Q: A tyrosine on a strand of the target lies against several side chains of a nanobody's CDR3. The target is the RTX toxin-activating lysine-acyltransferase of Chromobacterium amazonense.

Target sequence: MDFESSSIPRHNLLGGILSISLNSDSHKSYTLEQWERRVVPALMLGQFSYYLSDEGLPLAFCNWAFVSTAVRSALLTGGRDIVPSDWQSGDSPFIVELIAPFGHEQQVVADVAERVFKISRGDKICVQRGLRHTGIGYVTKSVEWIGI

Starting nanobody: QVQLQESGGGLVQAGGSLRLSCAASERIDSFNFMGWFRQGPGKEREFAAAIKMRSGSTYYADSVKGRFTISRDNDKNTVYLQMNSLKPDDTAVYYCAALRIGPGGNESYRRIKTYWGQGTQVTVSS

How do they meet?

A: The tyrosine is target Y51, with residues numbered sequentially along each chain. CDR3 forms backbone hydrogen bonds with its neighbours Y50 and L52, while CDR1 and CDR2 reach a target helix bearing Q106, Q107 and E114. All structures and outcomes here are computed predictions, untested by experiment. Each step changes the incumbent, the best design so far.

Q: In what direction, if any, do F33G and R110Q together move predicted binding?

A: Upward. Glycine in CDR1 gives up the ring's contact with target A110 and only grazes Q107. Glutamine in CDR3 keeps the backbone bonds, losing a salt bridge to target D111 but also a like-charge encounter with R115. Binder K52 trades target E114 for hydrogen bonds to Q106 and G147. Relief of crowding or repulsion may explain the gain, and both changes enter the incumbent.

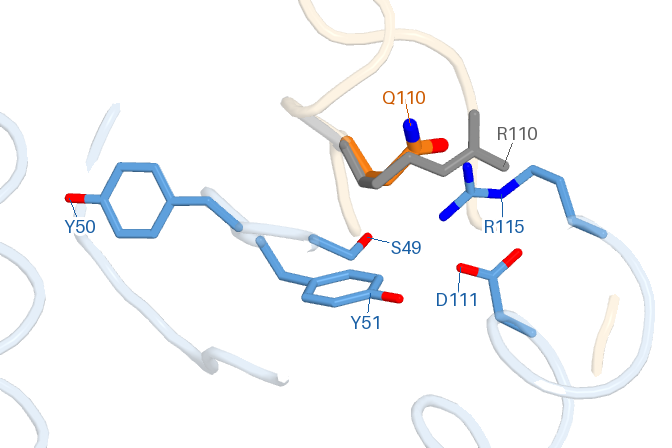
R110Q, old side chain gray and new orange, with target Y51, D111 and R115 in blue. Here and below, any dashes link polar atoms that lie close in one sampled model; the text goes by what most predictions agree on, which may be fewer bonds.

Q: Does S55E with Y109V represent a predicted improvement?

A: No, a large regression. Glutamate in CDR2 loses serine's contact with target R121. Valine in CDR3 still reaches target I8 and L52, but not L13 or Y50, probably being too short to span this greasy patch. The pose shifts, and binder K52 loses its new hydrogen bonds.

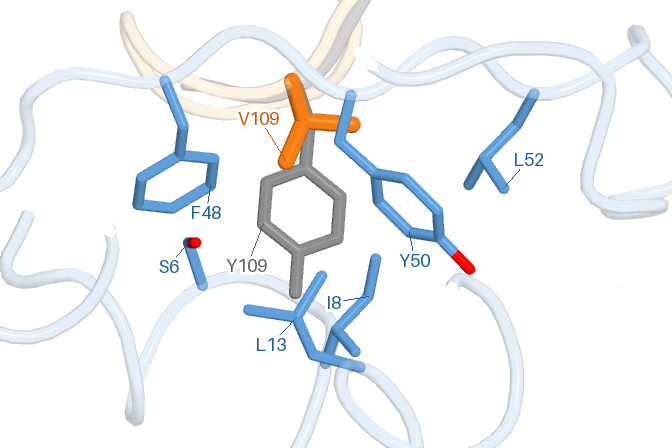
Y109V with target I8, L13, Y50 and L52.

Q: Is R54W with Y109V modelled to bind more tightly or more loosely than the incumbent?

A: Far more loosely. Tryptophan in CDR2 rests against target R121 but forfeits the salt bridge to E114, and valine again misses target L13 and Y50. Recurring in both setbacks makes Y109V suspect, though neither isolates it.

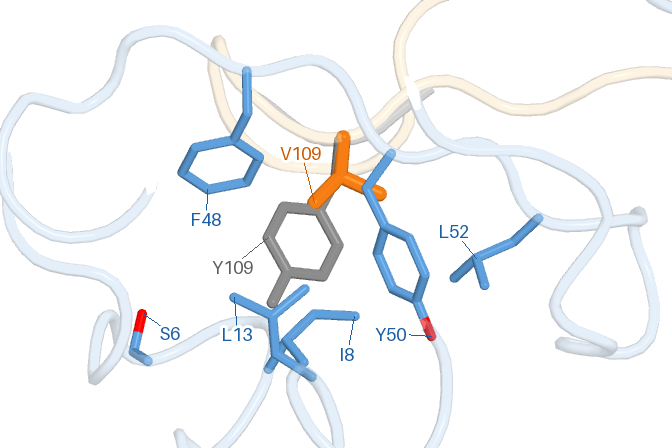
Y109V beside target I8, L13, F48 and Y50.

Q: Is it true that I112A with K113H, both in CDR3, is expected to bind more poorly?

A: Yes, much more poorly. Alanine keeps the backbone bond to target L52 but vacates the niche formed by Y51, L59 and H104. Histidine replaces a salt bridge to target D54 with a hydrogen bond. Lost burial and lost charge pairing could both contribute.

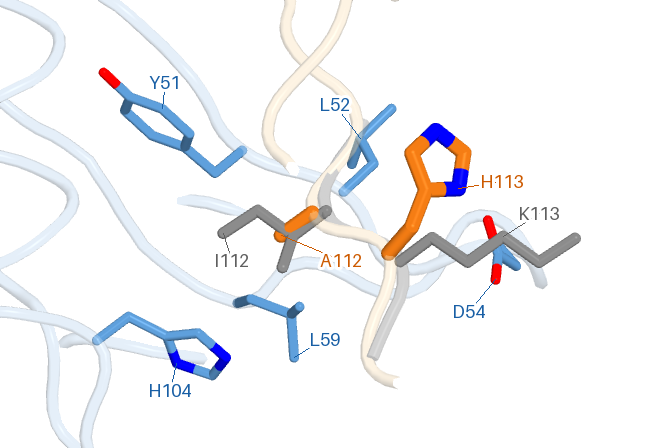
I112A and K113H with target Y51, D54, L59 and H104.

Q: Is Q110F predicted to bind more strongly?

A: Yes, it appears stronger. Phenylalanine retains the backbone bonds and the contacts with target Y51 and R115, and adds S49. An uncharged ring plausibly suits a berth between a tyrosine and an arginine. Binder R54 also settles against target E114. Q110F joins the incumbent.

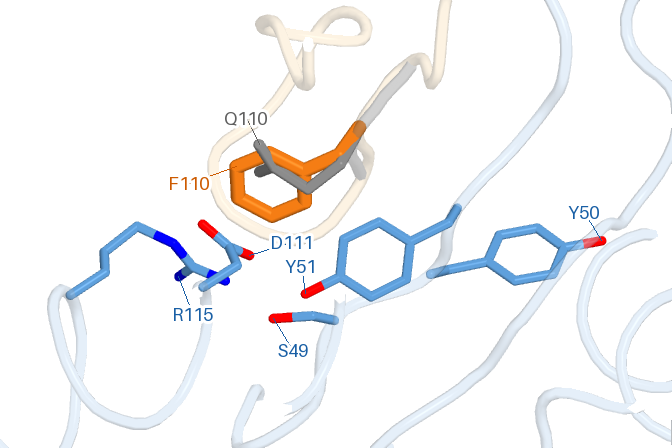
Q110F with target S49, Y51 and R115.

Q: Does R111S strengthen the modelled hold on the target?

A: No, it stays roughly where it was. This CDR3 arginine lies along target L52 and hydrogen-bonds to the S53 backbone, whereas serine only brushes L52 and D54. Those arginine contacts seem dispensable, but the incumbent stands.

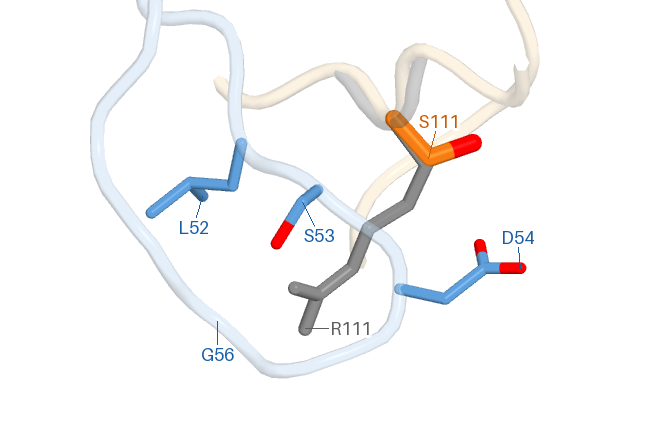
R111S near target L52, S53 and D54.

Q: Which way, if any, do Y59D and F110Y move predicted binding?

A: Sharply downward. Binder Y59, in CDR2, leans on target Q106 and hydrogen-bonds to Q107; aspartate makes no lasting contact. Tyrosine at 110 keeps phenylalanine's contacts and adds a hydrogen bond to target R115, so Y59D is the likelier cause.

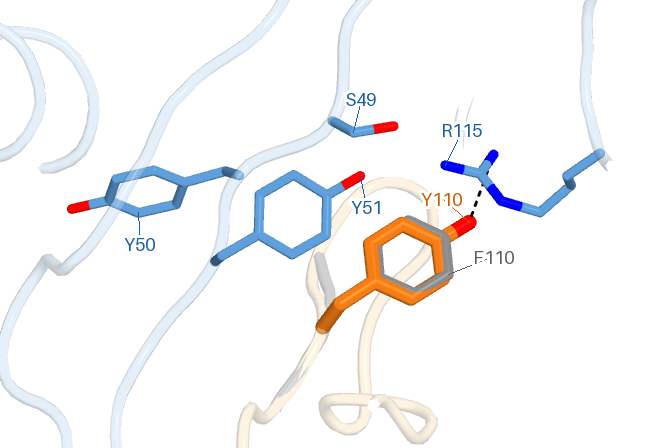
F110Y with target S49, Y51 and R115.

Q: Is Y59D with I101H an improvement in the predictions?

A: No, a severe regression. No reliable pose emerges, so new contacts cannot be read. The pair removes both the tyrosine beside target Q106 and Q107 and the CDR3 isoleucine against target Y51 and D111.

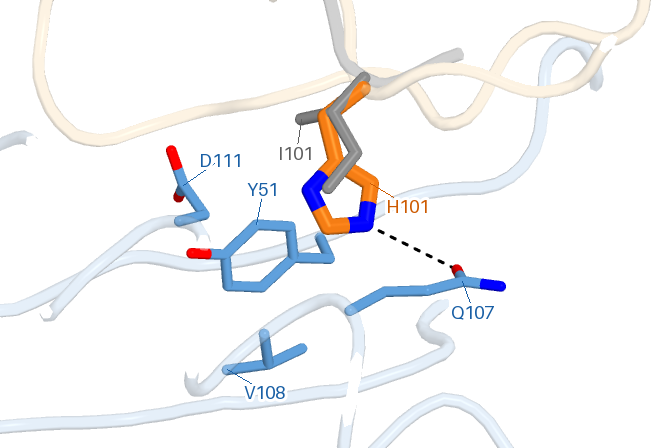
I101H with target Y51, Q107 and D111.

Q: Should S57R with I112L bind more tightly or more loosely, as modelled?

A: Much more loosely. Arginine in CDR2 keeps serine's hydrogen bond to the target I148 backbone and adds contact with G147. Leucine touches the same residues as isoleucine, while binder Y109 slips off target L13. These contacts do little to explain so large a drop.

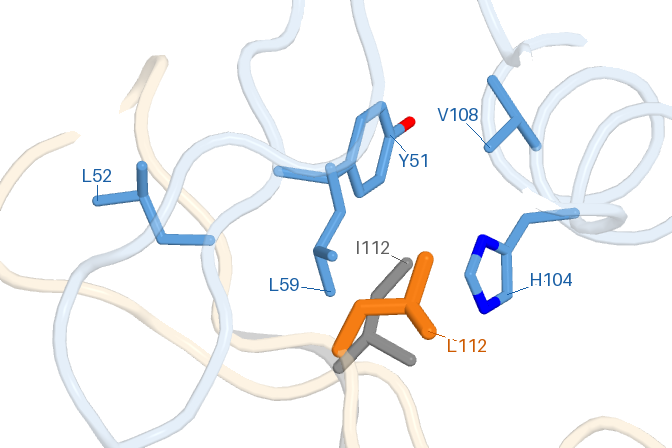
I112L with target Y51, L59 and H104.

Q: Is it true that R111V is computed to bind more poorly?

A: No, binding is comparable. Valine exchanges target L52 and S53 for contact with D54, and binder K113 loses its salt bridge to that aspartate. The bridge, too, may be expendable.

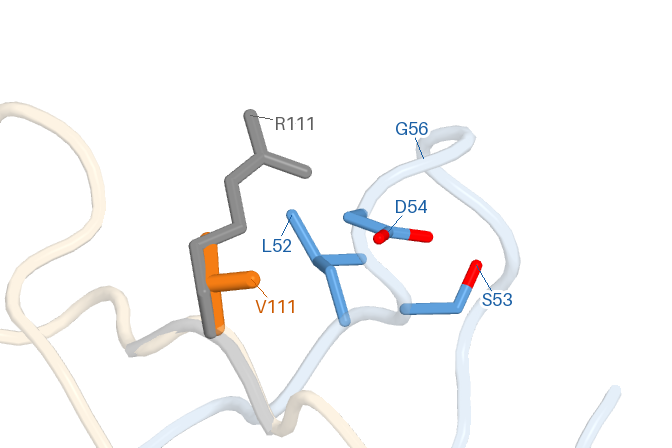
R111V near target L52, S53 and D54.

Q: Is Y59N predicted to bind more strongly?

A: No, it appears weaker. Asparagine still touches target Q106 but loses the hydrogen bond to Q107. Made alone, this change suggests that tyrosine's reach matters, consistent with the Y59D pairs.

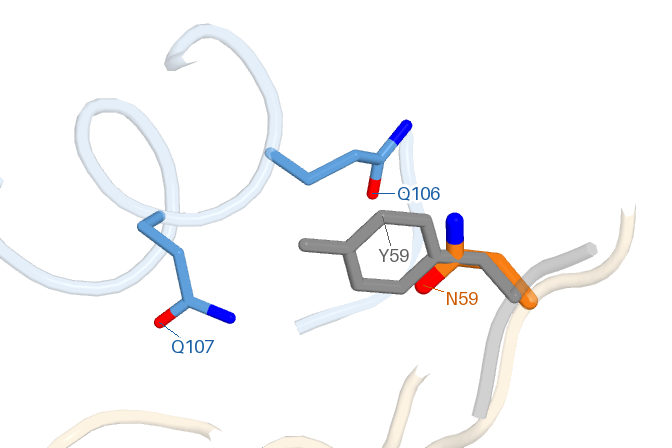
Y59N with target Q106 and Q107.

Q: Does I101T strengthen the predicted grip?

A: No, it gets much weaker. Threonine stays against target Y51 but leaves D111 and hydrogen-bonds to Q107. Meanwhile binder Y59 loses its own bond to Q107, and binder S55 its bond to target I148. The smaller, polar side chain may both fill the space poorly and compete with Y59.

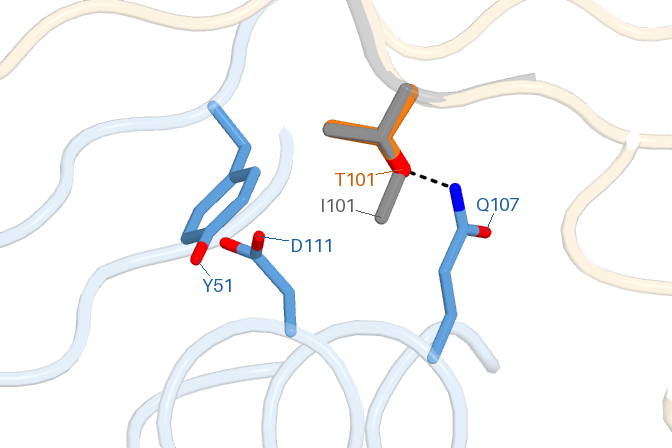
I101T with target Y51, Q107 and D111.

Q: Where do Y109L and I112H take modelled binding?

A: Steeply downward, and the complex cannot be placed with confidence. Binder Y109 covers target I8, L13, F48, Y50 and L52, and binder I112 fills the niche beside Y51. Shrinking one and making the other polar plausibly unseats CDR3.

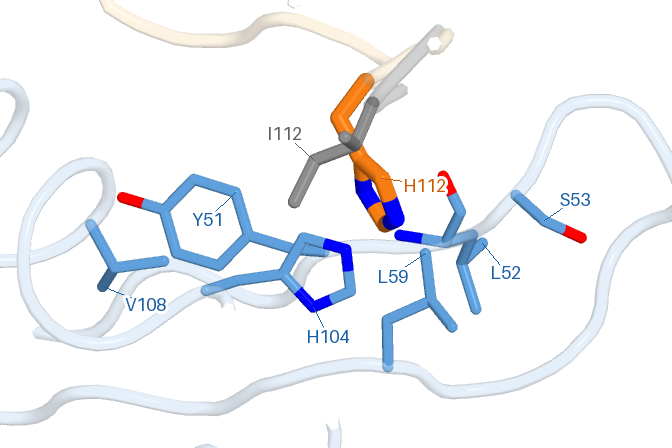
I112H, laid onto the earlier design's pose, with target Y51, L59 and H104.

Q: Does R111L count as a predicted improvement?

A: No, it is neither better nor worse. Leucine keeps the contact with target L52 and drops the hydrogen bond to S53. As with serine and valine, this side chain seems to matter little.

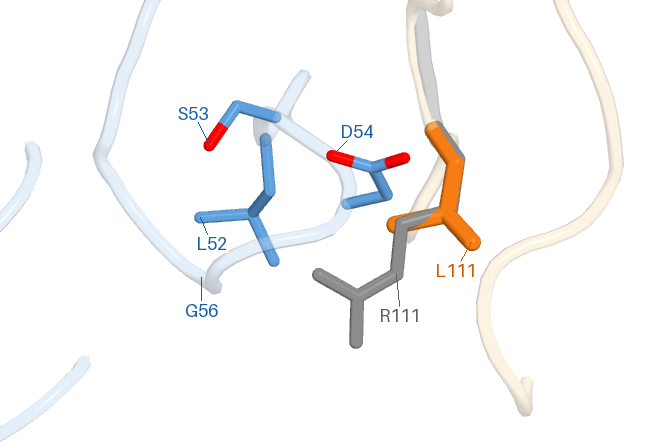
R111L near target L52, S53 and D54.

Q: Is Y109D with R111K expected to bind more tightly or more loosely?

A: Far more loosely. Aspartate abandons the hydrophobic patch for a salt bridge with target R10, and lysine merely skims target L52, S53 and D54. Given the tolerance at 111, losing the tyrosine probably does the damage.

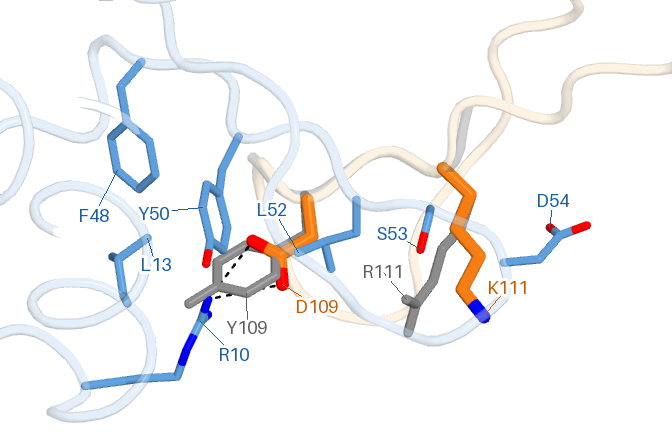
Y109D and R111K with target R10, L13, Y50, L52 and D54.

Q: Is it true that G33T binds more poorly in the predictions?

A: Yes, it does. Threonine presses against target Q107, which glycine hardly reaches. Added contact brings no benefit here, perhaps because a side chain crowds the helix or the loop needs glycine's flexibility.

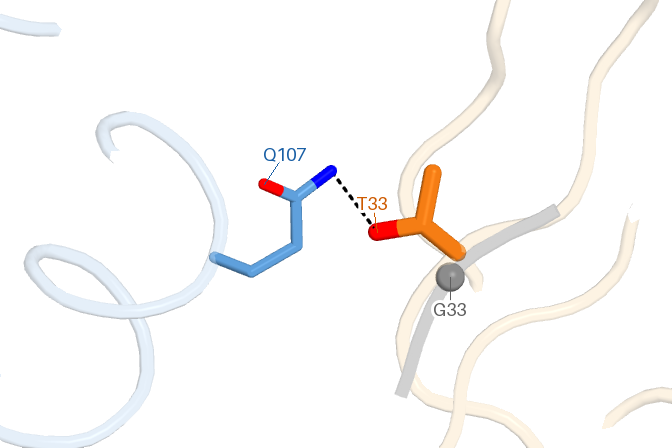
G33T beside target Q107.

Q: Is S57I with F110S predicted to bind more strongly?

A: No, it appears far weaker. Isoleucine touches target G147 and I148 but cannot make serine's hydrogen bond. Serine at 110 keeps the backbone bonds and target Y51, losing S49 and R115, and binder Y109 leaves target L13. Either change could be responsible.

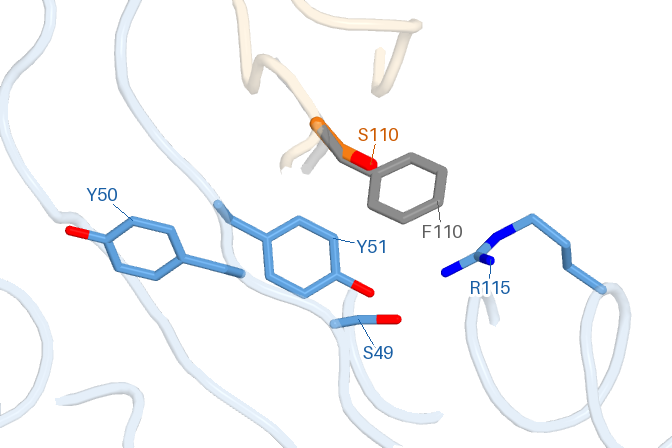
F110S with target S49, Y51 and R115.

Q: Does K52N with F110R strengthen the computed hold?

A: No, it weakens greatly. Asparagine in CDR2 loses lysine's hydrogen bonds to target Q106 and G147, presumably for lack of length. Arginine regains the salt bridge to target D111, but loses S49 and again puts positive charge beside R115. Their separate costs are unknown.

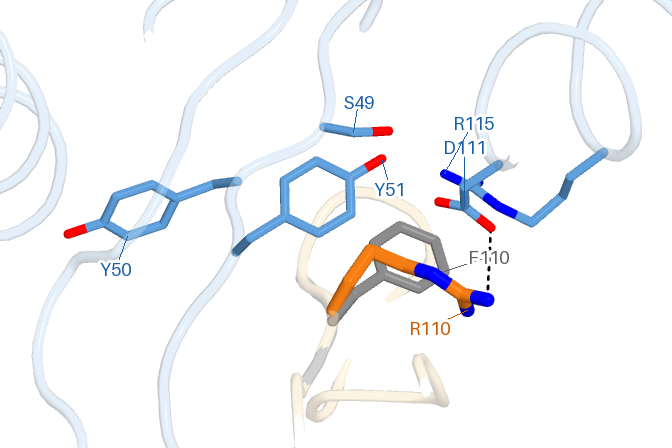
F110R with target Y51, D111 and R115.

Q: Which design comes out best?

A: The incumbent since the Q110F step, differing from the start by F33G and R110F. It is predicted to bind far better than the start, with a confidently modelled interface.

Final sequence: QVQLQESGGGLVQAGGSLRLSCAASERIDSFNGMGWFRQGPGKEREFAAAIKMRSGSTYYADSVKGRFTISRDNDKNTVYLQMNSLKPDDTAVYYCAALRIGPGGNESYFRIKTYWGQGTQVTVSS

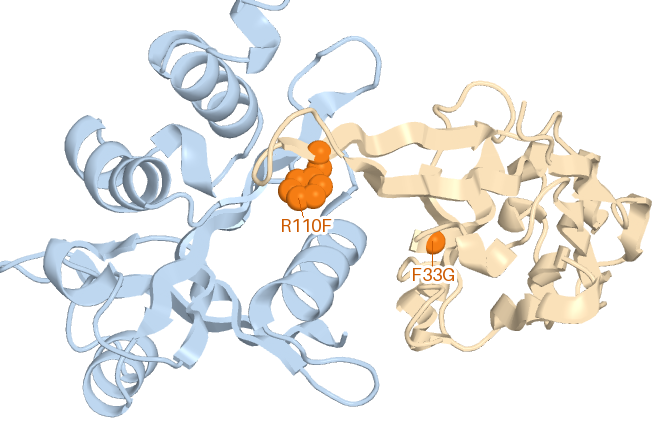
The final complex, target pale blue and binder pale orange, with side chains that differ from the start as orange spheres.

Q: What does this target want from a binder?

A: The predictions favor a CDR3 whose backbone pairs with target Y50 and L52, flanked by well-fitted hydrophobic side chains. Binder position 110 does best with phenylalanine against target Y51 and R115, and 101 with isoleucine. Paired changes also point to tyrosine at 109, across the patch around target L13, and isoleucine at 112, beside target L59 and H104.

Toward the target helix, they favor glycine at binder 33, tyrosine at 59 and, less certainly, lysine at 52 and the original CDR2 residues at 54, 55 and 57. Binder 111 tolerates varied side chains. Avoid shrinking the hydrophobic anchors or making them polar, adding bulk at 33 and, probably, placing positive charge beside target R115. A new hydrogen bond or salt bridge is not predicted to repay the loss of good packing.